# Minibinder variants against phosphohistidine phosphatase SixA

The target is phosphohistidine phosphatase SixA from Myxococcales.

Target sequence: MELYVVRHAMAVEHGSRARDSERPLSEDGRKRMHQATKAFDTLGVAVDGILTSPYRRARETAELAAETLGIPDRIEDLSALAPGGSARAIAQALRQRCDESHRVMIVGHEPELGSLIGLLVCGDESAGFRMKKGGLSKLVIDDLRLERCAVLEWHLWPRHLLRMG

Starting binder: SPPYGGDLYELSRRGREVETEDGARVRFERLSPDLVRATVTDERRGREYEVEIDLRTKVIVAFMRLR

Here is the predicted structure of the unmutated complex.
């Protein structure tokens, strides 16, 4: 299994009438995320599908990634990726949803994604893998257990991605 | 277990090139006032990787497996 981990891009500020879950990407967030996806070819990113938090900013980030990857119709919601979850809940949902032959991208939120990388790679949610908005990581997993089952191939903040495109 | 974020920050304070207790070699390069790159070579496990660490927050900014 190849797991690509994405933190959603920058969203608009919380409005007076809008739910947090309905905040879209800002214009600058969309532009920067589009530029970051140009690194996908250089990094060899290829996935069979994208699982996203149902929050609008995450789904819009997934849509930008899917467009660059040529898979606009392969985005599905995964409720475990919503804010307020846990690294273990995400790992369990992936174990139930994916098999060892899958190449999958997930789009979610901090702090859960940084905790997930630490859990899967080190068995330590506090290992220090902080994701920036629009950041990207690749893990390779032979047998998705709930912890210490992944090899980290790379973990990149947007400033590194932008230099590759 | 291999050194990541906080461990590499502490090792960076010992010198430009250090050896871990596990026998891995770590070489540091200052990229900016608040950013350091560690190249970790672990011959026993056949691993080599680069890590960039933010010196203000001690978090991992980048990681690349070399082999």
């Amino acid at each position: 299994m190849e797991l690509y981990v994405v933190r959603h891009a920058m969203a608009v500020e919380h409005g007076s009438r809008a739910r947090d879950s309905e905040r879209p990407l800002s214009e600058d967030g969309r532009k920067r995320m589009h530029q970051a996806t140009k690194a996908f070819d250089t990094l060899g990113v290829a996935v069979d599908g994208i699982l996203t938090s149902p929050y609008r900013r995450a789904r819009e980030t997934a849509e930008l990634a899917a467009e660059t990857l040529g898979i606009p119709d392969r985005i599905e919601d995964l409720s475990a990726l919503a804010p307020g979850g846990s690294a273990r809940a995400i790992a369990q949902a992936l174990r139930q949803r994916c098999d060892e032959s899958h190449r999958v991208m997930i789009v979610g939120h901090e702090p859960e994604l940084g905790s997930l990388i630490g859990l899967l790679v080190c068995g330590d949610e506090s290992a220090g893998f902080r994701m920036k908005k629009g950041g990207l990581s690749k893990l390779v997993i032979d047998d998705l257990r709930l912890e210490r089952c992944a090899v980290l191939e790379w973990h990149l903040w947007p400033r590194h991605l932008l230099r590759m495109g | 277990s291999p050194p990541y974020g906080g461990d590499l920050y502490e090792l960076s304070r010992r010198g430009r090139e250090v050896e871990t207790e596990d026998g891995a070699r770590v070489r540091f390069e200052r990229l900016s006032p608040d950013l350091v790159r560690a190249t970790v070579t672990d011959e026993r496990r056949g691993r080599e990787y680069e890590v960039e660490i933010d010196l203000r927050t001690k978090v991992i900014v980048a990681f690349m497996r070399l082999r």

All structures and outcomes here come from a predictive model, not from measurement, and real binding may differ.

## The binder's fifth strand and N-terminal loop

With I60L and A62V, the first variant is a poorer predicted binder than the start. In the starting binder's fifth strand, I60 lies against target G128 and F129, with a backbone hydrogen bond to G128, and A62 rests on target H160. The model cannot place the variant reliably. The fit may be sensitive to side-chain shape, but either replacement could be responsible.

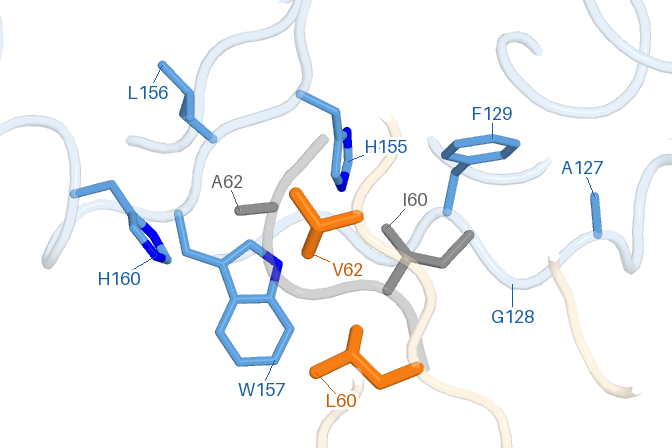
I60L and A62V, laid onto the earlier design's pose near target G128, F129 and H160, with old side chains gray, new ones orange and target residues blue. Only one of the repeated predictions is pictured each time, with dashes for its possible hydrogen bonds; the text follows the consensus of the predictions, so the two can differ.

G5Y with F63L ranks about level with the start, which remains the running best. Binder F63 spans target L152 to H155, whereas leucine keeps only the L152 contact and the backbone bond to H155. The new Y5 reaches target F129, while binder Y4 leaves F129 and C122. Gains and losses may cancel.

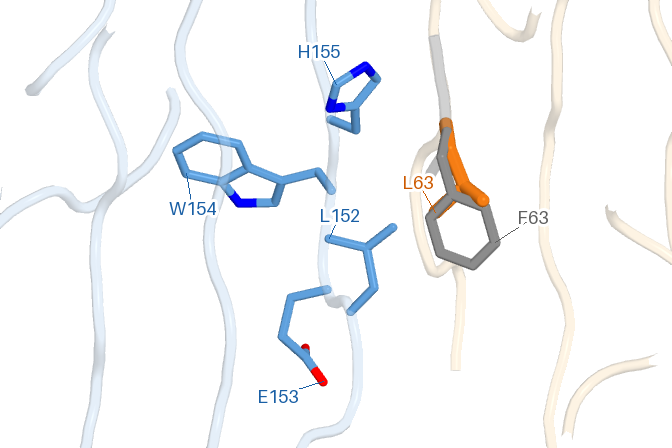
F63L beside target L152, E153, W154 and H155.

Y4M and M64F leave the modelled interface essentially unchanged and are not kept. Binder position 4 trades target C122 and F129 for A127. Position 64 holds on to target L156 and exchanges W154 for M164, suggesting that this nonpolar patch accepts more than one shape.

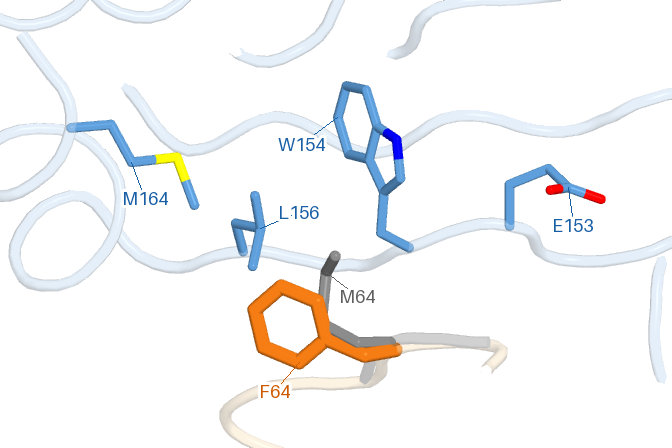
M64F among target W154, L156 and M164.

Replacing both F63 and M64, as F63E and M64W, is computed to be unfavorable. No dependable pose emerges. The original pair covers target L152 to L156, where a charge could be costly to bury and a tryptophan hard to fit.

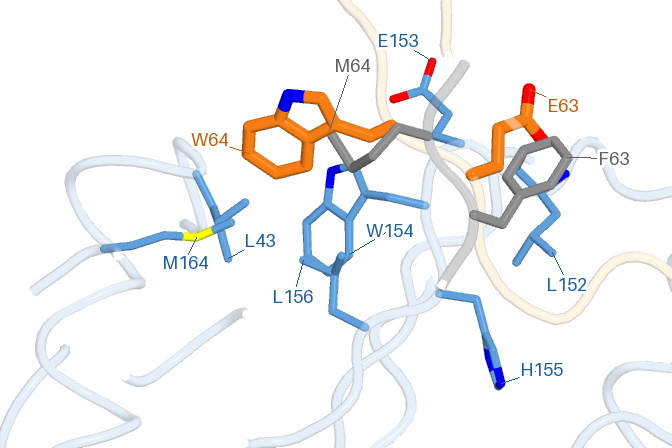
F63E and M64W along target L152 to L156.

The variant carrying E52R and V61I ranks lower, and its position on the target is uncertain. Binder E52 had hydrogen-bonded to target H160, and V61 had paired its backbone with target W157. Arginine reverses the charge near target R159, a plausible penalty, though the isoleucine may also contribute.

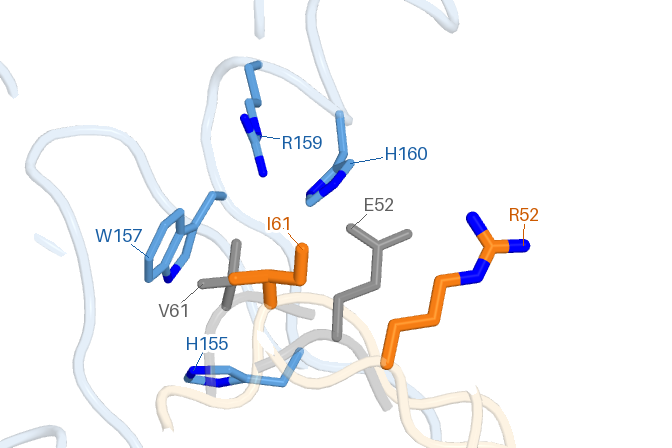
V61I and E52R near target W157, R159 and H160.

I60H plus F63W is less likely to bind, by the model, which finds no convincing arrangement. A polar ring replaces the isoleucine beside target F129, and a larger ring replaces the phenylalanine over target L152. Either might disturb the backbone pairing.

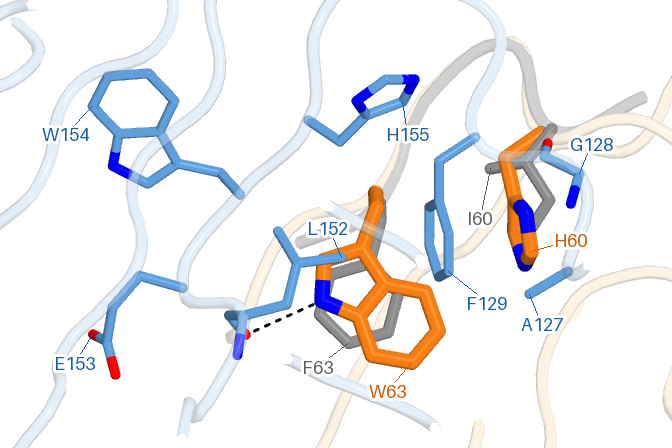
I60H and F63W with target G128, F129 and L152 to H155.

On introducing Y4E and F63S, the modelled interface deteriorates, leaving no trustworthy pose. Both replacements remove aromatic rings, one from target C122 and F129 and one from the target strand around L152. Lost nonpolar contact is a likely cause.

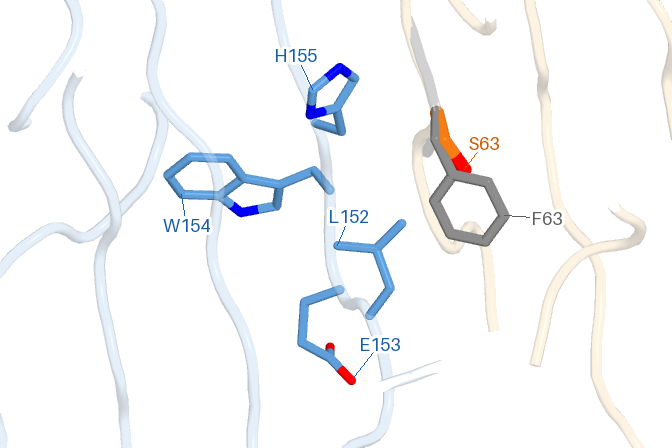
F63S opposite target L152 to H155.

G5Q together with I60E gives a poorer predicted binder that cannot be docked with any certainty. Binder G5 only grazed target A127, while I60 sat against target F129, an unpromising neighbor for a carboxylate. The start is still the running best.

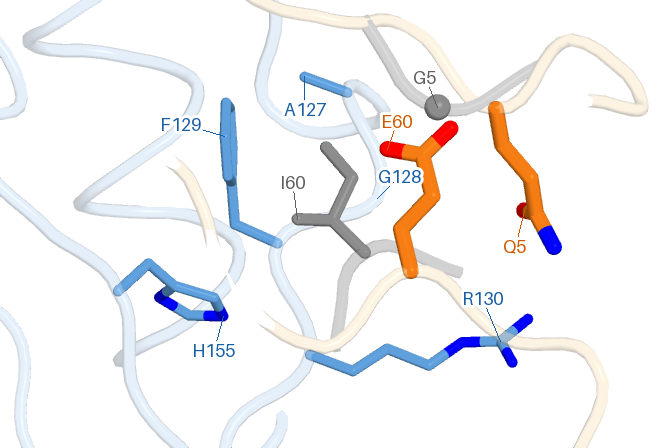
I60E and G5Q near target A127, G128 and F129.

## From target E153 to H160

L35E and V61M make a far better predicted binder, which becomes the running best. On the binder's third strand, L35 hardly reached target R159, but glutamate forms a salt bridge with it. M61 lies against target W157, as valine did, and hydrogen-bonds to it through the backbone. The backbone of binder I60 also gains a bond to target H155. Charge pairing and a flexible side chain against the tryptophan may both help, but their shares cannot be separated.

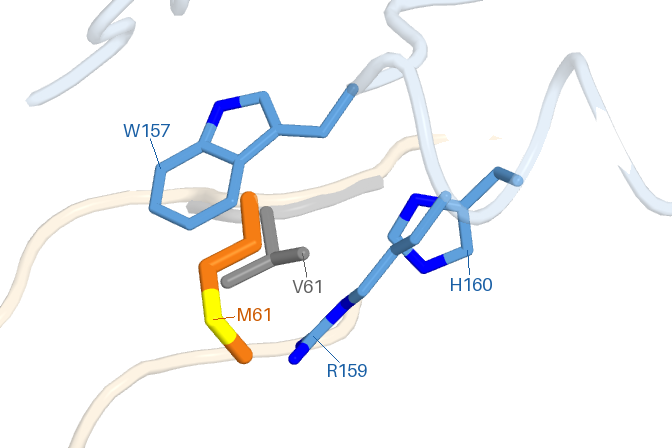
V61M beside target W157, R159 and H160.

Adding E52L and F63L to this design ranks far lower. L52 touches target H160 but cannot make glutamate's hydrogen bond. L63 gives up target E153, and binder I60 loses its close contact with target G128. F63L was tolerated earlier, so suspicion falls on E52L, although the background and accompanying replacement differ.

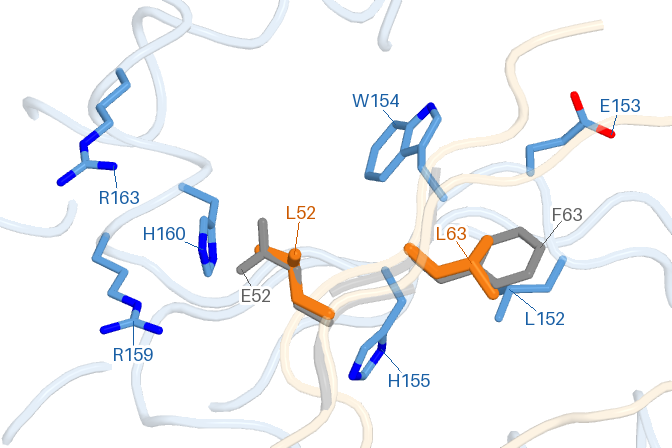
F63L and E52L near target L152, E153, R159 and H160.

With E35V and R65I, the modelled interface deteriorates sharply. Salt bridges disappear from binder position 35 to target R159 and from binder position 65 to target E153. I65 still touches E153 and pairs with its backbone, so the missing charges are the likeliest explanation.

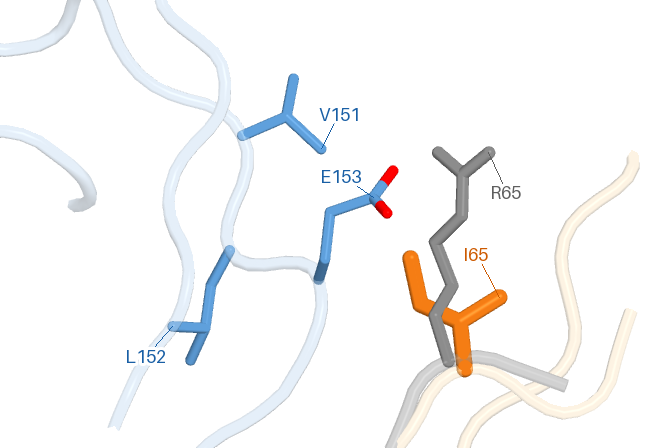
R65I next to target V151, L152 and E153.

The combination of A62G and R65Y is computed to be strongly unfavorable. Glycine lacks the methyl group that met target H160, and tyrosine loses both the salt bridge and the backbone bond to target E153. Binder V59 and I60 also shed contacts. New ones, from binder P2 to target F129 and L152 and from binder E52 to target R159, evidently do not compensate.

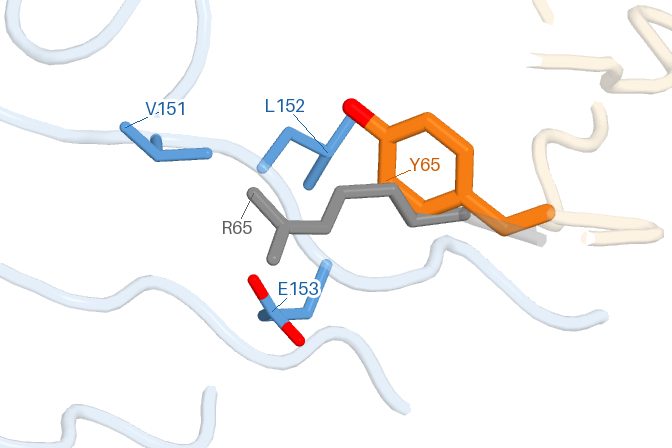
R65Y by target V151, L152 and E153.

E35L with M61D is much less likely to bind, by the model. Restoring leucine removes that position's salt bridge to target R159, although binder E52 picks one up. D61 touches target W157 without the backbone bond, and binder V59 and I60 again lose contacts. Aspartate probably suits the tryptophan face poorly, but the reversal at position 35 confounds the comparison.

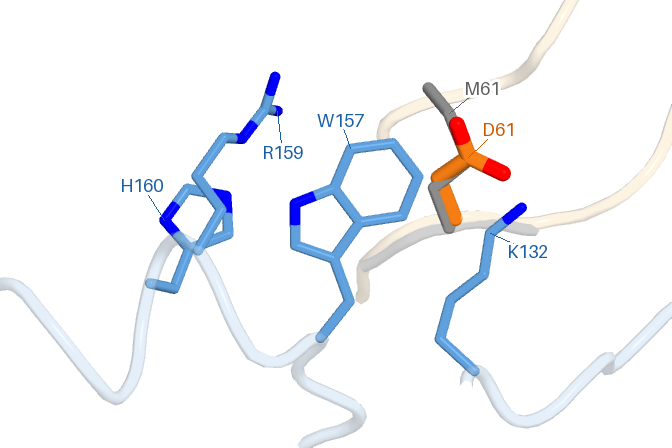
M61D near target W157, R159 and H160.

## The target loop from G128 to R130

With R16D and V59Q, the modelled interface improves, and this variant becomes the running best. Binder V59 touched target R130 and W157. Glutamine instead meets G128 and R130 and hydrogen-bonds to the R130 backbone, while binder I60 shifts its packing from target G128 to H155. The new bond may help. Binder position 16 has no persistent target contact before or after, so any effect there is presumably indirect.

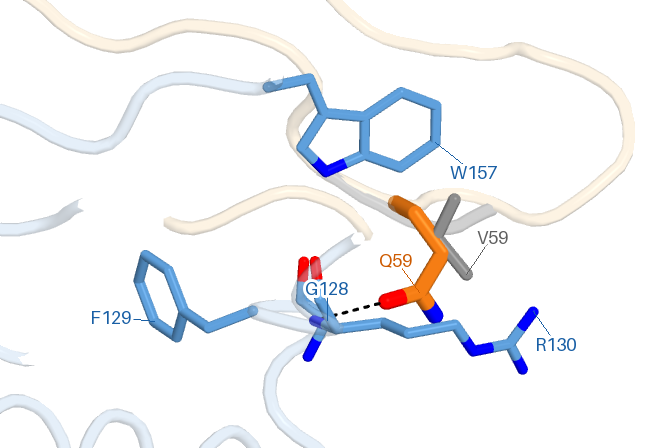
V59Q among target G128, R130 and W157.

G6L and Q59I rank higher than that design and are carried forward. Isoleucine gives up the bond to target R130 but stays against it and regains W157. Binder L6 makes no lasting target contact, yet nearby P2 settles onto target A127 and F129, and binder E52 forms a salt bridge with target R159. In exchange, binder Y4 leaves target C122, I60 packs less against target H155, and M61 loses its backbone-to-backbone bond with target W157. These mixed changes do not single out a cause.

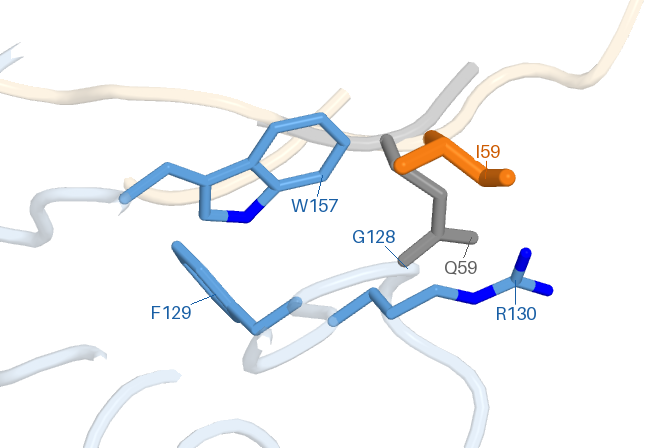
Q59I with target G128, F129, R130 and W157.

## The target surface around C122 and F129

P3L paired with R47E is about as good a predicted binder as the running best, which stays in place. Binder P3 only brushed target V121 and C122. Leucine reaches target F129, but binder P2 leaves F129 and A127, so one contact seems to substitute for another. Binder R65 adds a bond to the backbone of target L152, and position 47 has no consistent target contact.

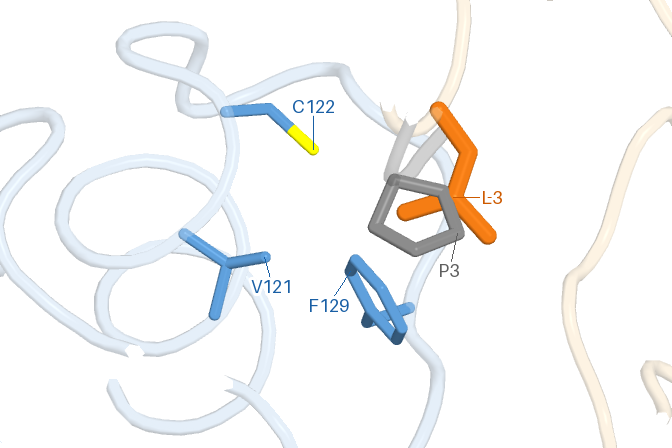
P3L near target V121, C122 and F129.

Combining P3L with E21P also has little effect on the ranking and is not kept. Here L3 only skims target V121, C122 and F129, and binder P2 again loses its contacts. Binder S1 bonds to target D124 and binder Y4 meets target V121, while position 21 makes no lasting contact. The N-terminal loop seems to have several comparable arrangements.

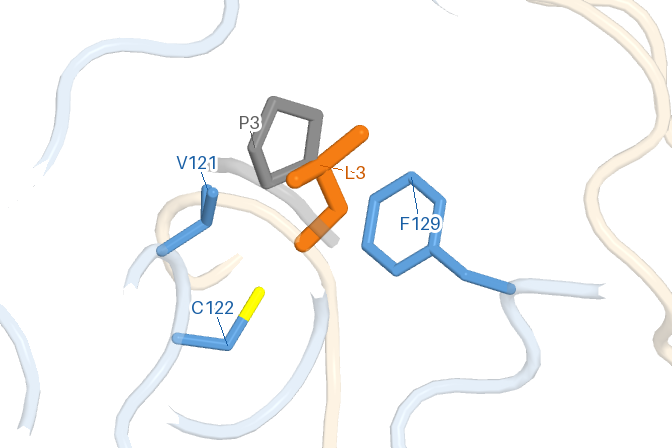
P3L and the neighboring target residues V121, C122 and F129.

## The whole interface

The best design overall carries G6L, R16D, L35E, V59I and V61M. It ranks far above the start, and the model is confident of its interface.

Final binder: SPPYGLDLYELSRRGDEVETEDGARVRFERLSPDEVRATVTDERRGREYEVEIDLRTKIIMAFMRLR

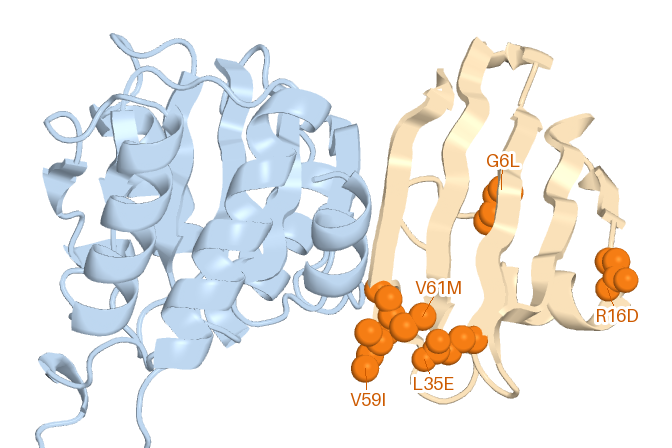
The final complex, with the target pale blue, the binder pale orange and side chains that differ from the start as orange spheres.

The predictions favor a binder strand whose backbone hydrogen-bonds to target G128, E153, H155 and W157, lined mostly with nonpolar side chains. In the binder, that means I60 against target F129, M61 against W157, a small A62 against H160, F63 over L152, and methionine or perhaps phenylalanine at 64 by L156. Binder position 59 accepts isoleucine or glutamine beside target R130, and the N-terminal loop can cover target F129 in several ways.

Around this core, the model favors complementary charges: binder E35 and E52 facing target R159 and H160, and binder R65 facing target E153. Variants that remove these charges, or put acidic or small polar side chains at binder positions 60, 61 or 63, all rank lower. Even modest shape changes at 60 and 62 warrant caution. Because every variant pairs replacements, these preferences are inferences from combinations.